Researcher: The target is the ribonuclease VapC from Alphaproteobacteria, and the binder is a 77-residue minibinder.

Target sequence: MKYLLDTNVLKELSRPKPHDNAKAWLSKVDDLDLAISVISVREITKGIEKKRKTDELVADRLAAAAQQIFTAYEGRIIPVDQKVATVWGGHLGRGDKNIDDVGLAATAQVHGLLVVTRNEEDFVGRGVAVLNPFKTPAKLITPA

Starting binder: QSSRSARRDFFLGLTLIERRSPANALLASINERIDNGEYPEAEAQFEELLRLAETDEEAAAIKEMMLFMMMDADDDD

What is the site like?

Modeller: On the target, Ile44, Ile48, Leu62 and Ile69 form a hydrophobic patch bordered by lysines and Arg61. Nearby are the Arg15 to Pro18 loop and a helical surface around Leu26 and Asp31. All structures and binding effects here are computed, so they are plausible guesses rather than measurements. Each variant is compared with its parent, the best design so far.

Researcher: True or false: Glu43→Tyr, Asp74→Leu and Asp75→Gly would boost the binder's affinity.

Modeller: False; predicted affinity goes down. Binder Glu43 in helix 3 and Asp75 in helix 4 lose salt bridges to target Lys51 and Lys11. The tyrosine meets target Val58 and the leucine reaches Gly47, Lys50 and Lys51, but that packing apparently cannot replace the charge pairs.

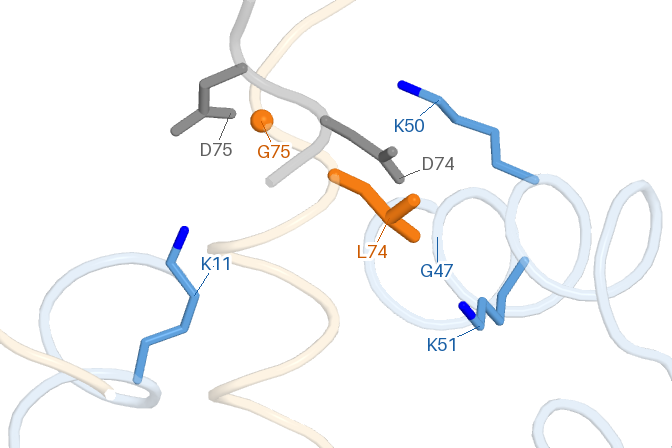
Asp74→Leu and Asp75→Gly, with old side chains gray, new ones orange, and target Lys11, Gly47, Lys50 and Lys51 blue. Only one of the repeated predictions is pictured each time, with dashes for its possible hydrogen bonds; the text follows the consensus of the predictions, so the two can differ.

Researcher: Tell me whether Arg7→His, Asp35→Phe and Asp75→Glu improve affinity.

Modeller: No, predicted affinity drops sharply, and the variant cannot be placed reliably. In the parent, Arg7 in helix 1 rests on target Leu26, while Asp35 in helix 2 and Asp75 pair with target Arg15 and Lys11. Phenylalanine cannot form a salt bridge, which may be part of the cost.

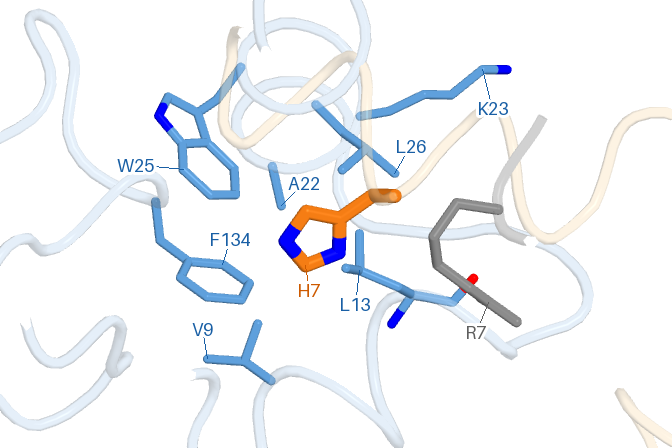
Arg7→His, overlaid on the parent's pose, near target Leu13, Lys23, Trp25 and Leu26.

Researcher: Claim: the variant with Ser5→Ile, Glu64→Gly and Met65→Gln binds about as well as the parent. True or false?

Modeller: False; it is predicted to bind far worse, with an uncertain position. The parent's Ser5, in the opening loop, hydrogen-bonds to target Asp31. In helix 4, Glu64 bonds to target Ser14 and Met65 touches target Pro16. Both hydrogen-bonding groups are removed, and glycine may also loosen the helix.

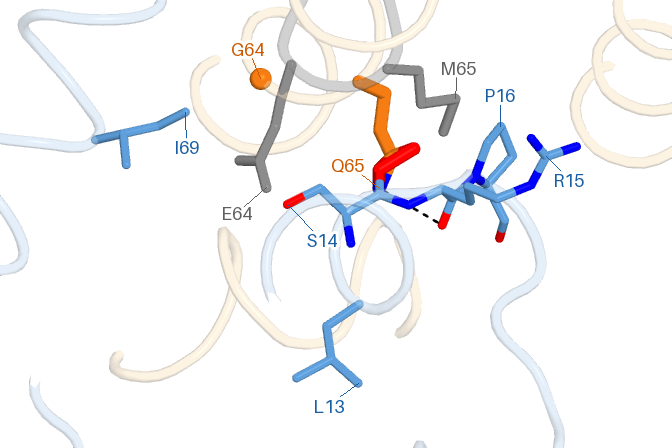
Glu64→Gly and Met65→Gln near target Ser14, Arg15, Pro16 and Ile69.

Researcher: Should Arg7→Leu with Leu50→Phe and Asp74→Leu be considered a gain-of-binding variant?

Modeller: No, it loses a great deal of predicted binding. The original residues lie against target Leu26, Arg61 and Lys50, respectively. Hydrophobic replacements may suit these partly charged surroundings poorly, but with no dependable structure the cause stays open.

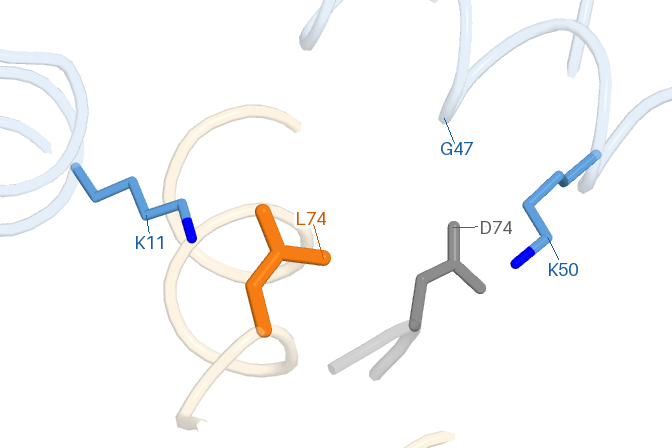
Asp74→Leu, overlaid on the parent's pose, near target Lys11, Gly47 and Lys50.

Researcher: True or false: Met65→Ile, Leu67→Lys and Met70→Val, all in helix 4, would raise affinity.

Modeller: False; modelled affinity falls steeply, and no clear binding arrangement emerges. The parent's Leu67 nestles among target Ile44, Ile48, Leu62 and Ala66, with Met70 alongside and Met65 on target Pro16. Burying lysine's charge in that patch is a likely penalty, and the two beta-branched replacements also favor helices less than methionine does.

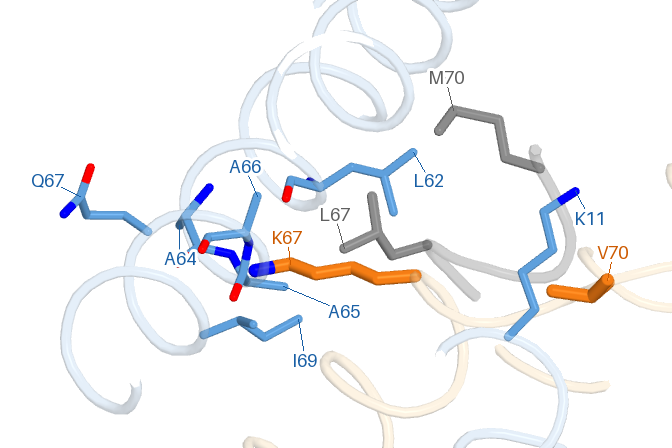
Leu67→Lys and Met70→Val, overlaid on the parent's pose, near target Leu62, Ala66 and Ile69.

Researcher: Does Glu64→Leu alone improve affinity?

Modeller: No, computed affinity drops. Leucine still touches target Ile69 but loses both the packing and the hydrogen bond with target Ser14. This edge of the patch seems to prefer a polar tip.

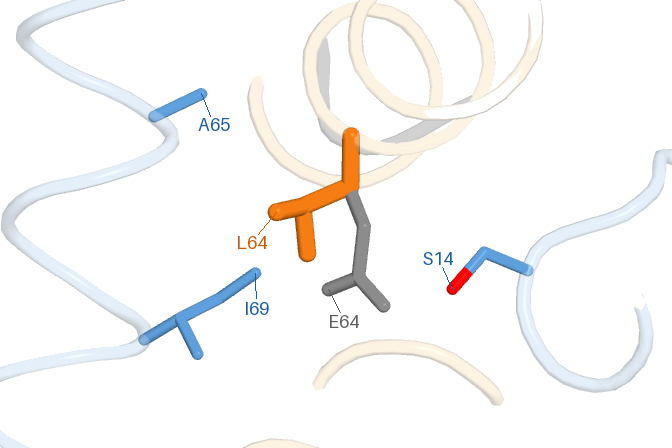
Glu64→Leu near target Ser14, Ala65 and Ile69.

Researcher: Claim: the Phe11→Lys variant and the parent bind about equally. True or false?

Modeller: False; the variant is expected to bind worse. The phenylalanine in helix 1 covers target Pro18, Lys23 and Leu26. Lysine exchanges these for a salt bridge with target Asp31, which is probably worth less than the nonpolar packing.

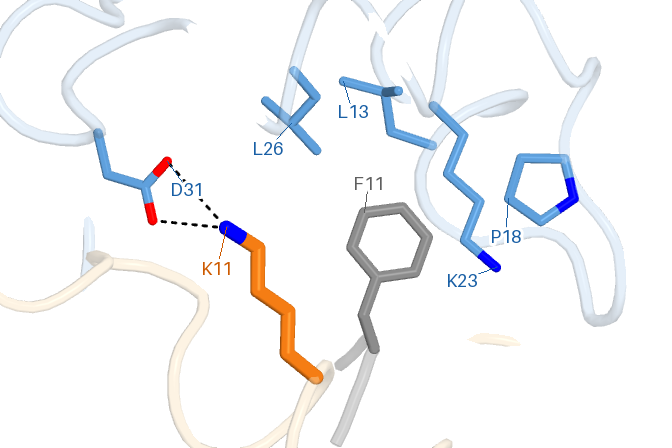
Phe11→Lys near target Pro18, Lys23, Leu26 and Asp31.

Researcher: Do Ala25→Ser, Asn31→Gln and Ala73→Asp make a gain-of-binding variant?

Modeller: No, the predicted effect is neutral, so the parent stays. Binder positions 25 and 73 have no lasting target contact before or after. In helix 2, Gln31 loses asparagine's hydrogen bond to target Arg15 but keeps the contacts with Pro16 and Lys17, which may be enough.

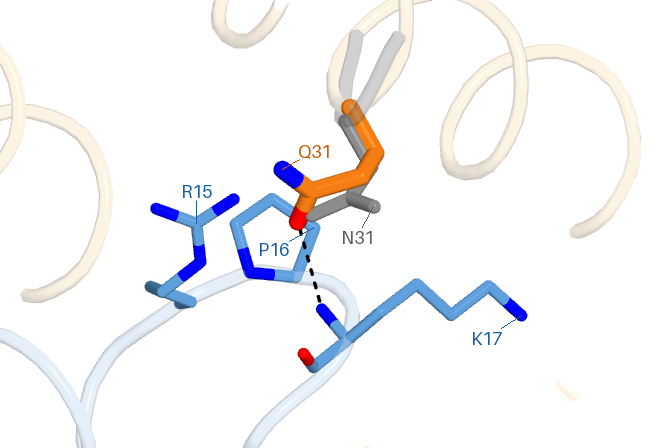
Asn31→Gln near target Arg15, Pro16 and Lys17.

Researcher: True or false: Asn31→Asp, Thr55→Ser, Lys63→Gly and Asp74→Ala would boost affinity.

Modeller: True, predicted affinity goes up, and this becomes the parent. Binder Asp31 keeps its hold on the target loop and adds a salt bridge to Arg15. Gly63 gives up lysine's contact with target Arg61, perhaps easing repulsion. Ala74 adds a backbone hydrogen bond with target Lys50, while loop position 55 stays off the interface. The salt bridge is an appealing explanation, but no substitution is isolated.

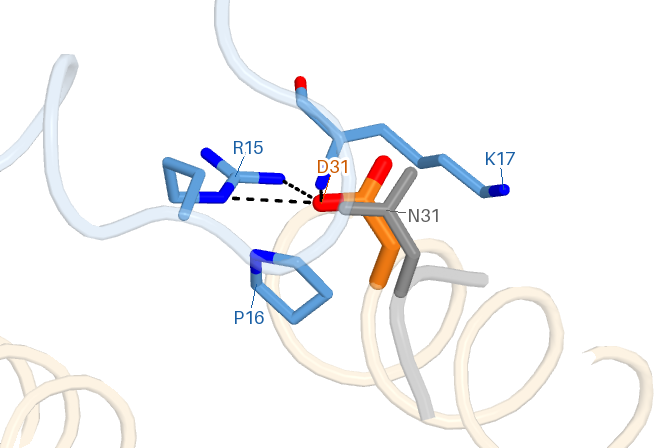
Asn31→Asp near target Arg15, Pro16 and Lys17.

Researcher: Tell me whether Arg8→Lys improves affinity.

Modeller: No, modelled affinity is steady, and Arg8 stays. This helix 1 arginine only grazes target Asp31, and lysine keeps the charge without a consistent contact, so there seems little to lose.

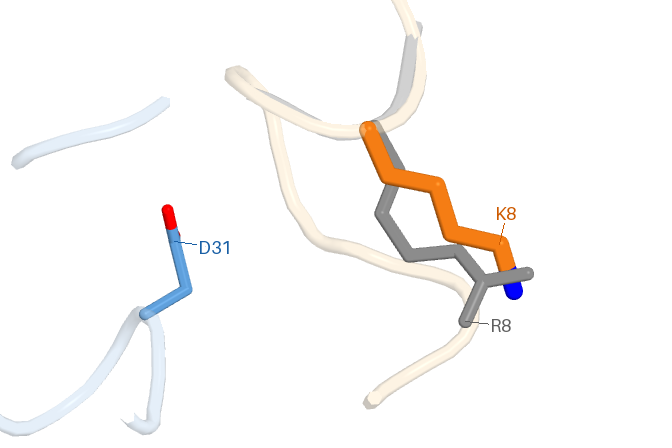
Arg8→Lys near target Asp31.

Researcher: Claim: Ser3→Tyr, Asp35→Glu, Glu43→Tyr and Met71→Ser leave binding about equal. True or false?

Modeller: False; predicted binding is far worse. Tyr3 gives the opening loop new contacts with target Asp31 and Leu32, and Tyr43 meets target Val58. However, binder positions 35 and 43 lose their salt bridges to target Arg15 and Lys51, and helix 2 sheds other contacts with the target loop. Ser71 touches only target Gly47, where methionine reached Lys11, Glu43 and Ile44. These losses probably add up.

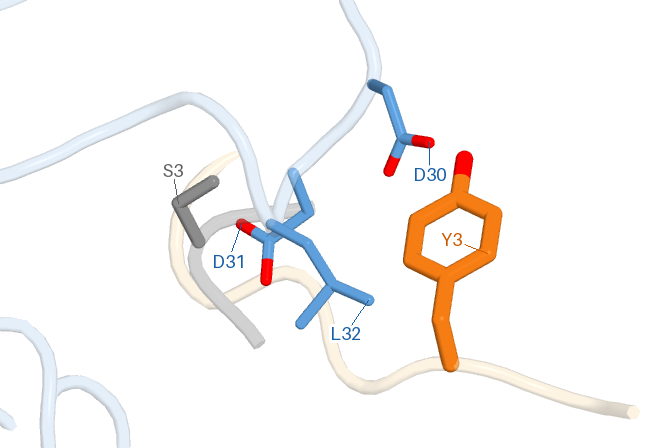
Ser3→Tyr, with the parent overlaid on the new pose, near target Asp30, Asp31 and Leu32.

Researcher: Should Phe10→Gln with Glu18→Val and Asp31→Asn count as a gain-of-binding variant?

Modeller: No, it shows a large computed loss. In helix 1, position 10 leaves target Ser14 and position 18 loses its faint touch on target Pro16 and Lys17. Binder Asn31 still hydrogen-bonds to target Arg15 but lacks the salt bridge and the Pro16 contact. Binder Glu64 also separates from Ser14, so the damage may extend beyond the substituted positions.

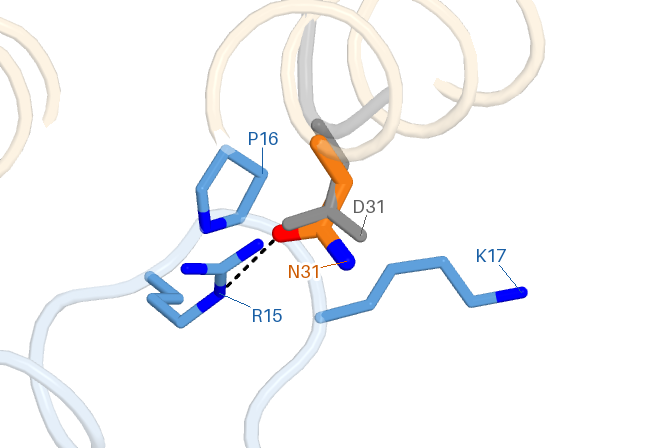
Asp31→Asn near target Arg15, Pro16 and Lys17.

Researcher: True or false: Ser5→His would boost affinity.

Modeller: True, predicted affinity rises, and His5 is carried forward. In this parent, serine has no stable contact, whereas histidine leans on target Asp31. Binder Arg4 and Arg8 gain backbone hydrogen bonds with target Arg76 and Asp31, suggesting that the larger side chain helps seat the whole N-terminal segment.

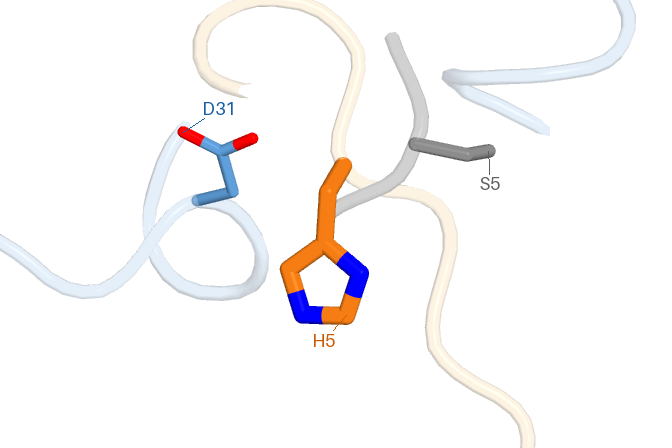
Ser5→His near target Asp31.

Researcher: Does Arg4→Asp, next door, improve affinity?

Modeller: No, expected affinity drops. The aspartate touches target Leu32, but the backbone bond with target Arg76 disappears and binder His5 leaves target Asp31. The new negative charge sits near target Asp30, so repulsion plausibly displaces the loop.

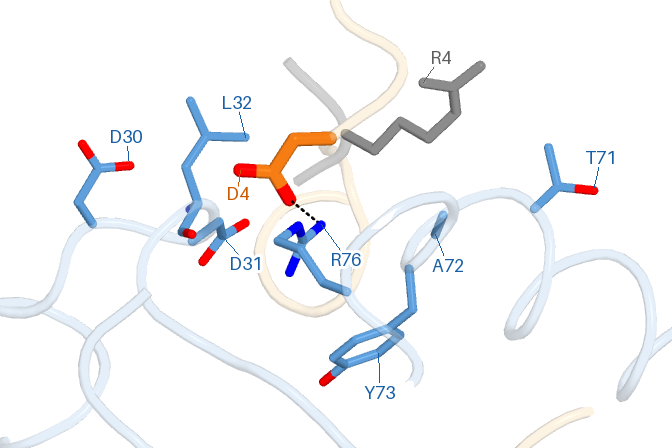
Arg4→Asp near target Asp30, Asp31, Leu32 and Arg76.

Researcher: Claim: the variant with Glu47→Pro, Leu67→Trp and Met71→Trp binds much like the parent. True or false?

Modeller: False; it is predicted to bind far worse, with no trustworthy placement. Proline removes a salt bridge to target Arg61 and may distort helix 3. Binder Leu67 and Met71 both fit against target Ile44, where two tryptophans may be too bulky.

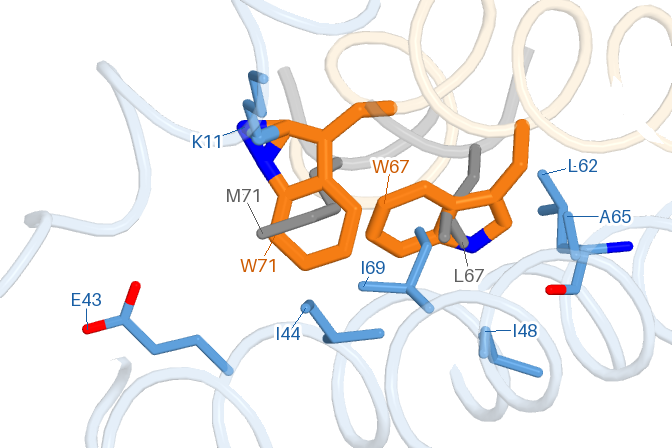
Leu67→Trp and Met71→Trp near target Lys11, Ile44, Ile48 and Leu62.

Researcher: Is Arg7→Leu with Ala60→Asp and Glu64→Leu a gain-of-binding variant?

Modeller: No, it loses predicted binding. Asp60 in helix 4 turns a glancing contact with target Gln68 into a hydrogen bond. Leu7 reaches target Leu13 but loses the backbone bond with target Asp31, and binder Arg4 and Ala6 lose contacts too. Leu64 again cannot bond to target Ser14 and, being unfavorable alone, probably contributes.

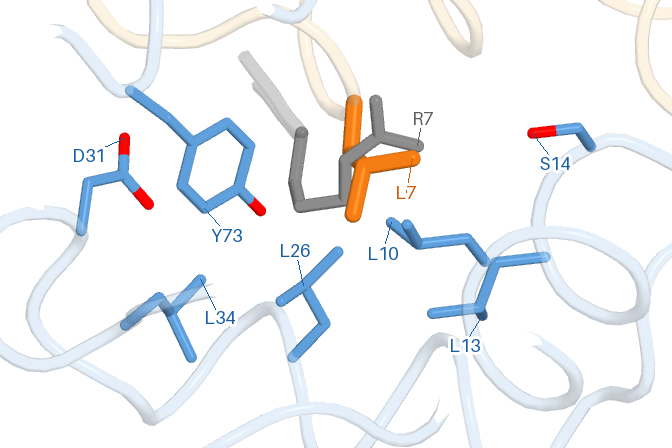
Arg7→Leu near target Leu13, Leu26 and Asp31.

Researcher: True or false: Phe11→Leu, Met71→Val and Asp72→Glu would boost affinity.

Modeller: True, modelled affinity goes up, and all three are kept. Binder Leu11 still covers target Lys23 and Leu26, though not Pro18. Val71 retains target Lys11 and Ile44 but leaves target Glu43, and Glu72 preserves the salt bridge to target Lys11. Each keeps its chemical character, but the contacts do not explain the gain.

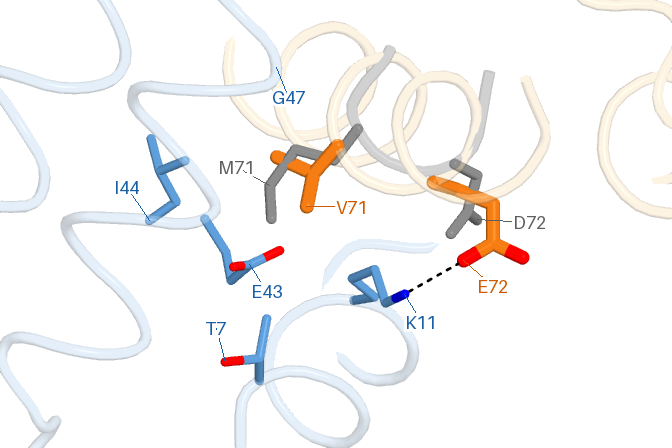
Met71→Val and Asp72→Glu near target Lys11, Glu43 and Ile44.

Researcher: Which design is best overall?

Modeller: That last variant, which is predicted to bind far better than the start. It carries Ser5→His, Phe11→Leu, Asn31→Asp, Thr55→Ser, Lys63→Gly, Met71→Val, Asp72→Glu and Asp74→Ala.

Final binder: QSSRHARRDFLLGLTLIERRSPANALLASIDERIDNGEYPEAEAQFEELLRLAESDEEAAAIGEMMLFMMVEAADDD

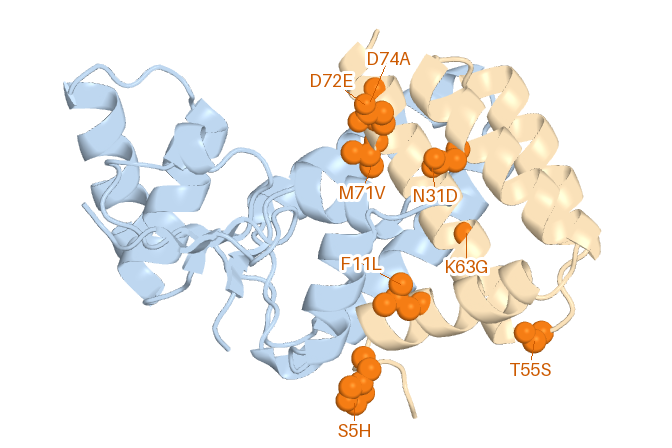
The final complex, with the target pale blue, the binder pale orange and side chains that differ from the start as orange spheres.

Researcher: What does this target want from a binder?

Modeller: The predictions favor a hydrophobic face on helix 4, with binder Leu67, Phe68, Met70 and Val71 covering the patch around target Ile44, plus a nonpolar residue at binder position 11 against target Leu26. Around these they favor acidic binder residues: Asp31 and Asp35 for target Arg15, Glu43 for target Lys51, Glu47 for target Arg61, and Glu72 and Asp75 for target Lys11. Single substitutions support a hydrogen-bonding Glu64 facing target Ser14, and His5 against target Asp31.

They disfavor aspartate at binder position 4, where the target is itself acidic, as well as lysine at 11 and leucine at 64. Charge or great bulk at 67, serine or tryptophan at 71, and trading salt bridges for packing also look best avoided, though that evidence comes from combined substitutions.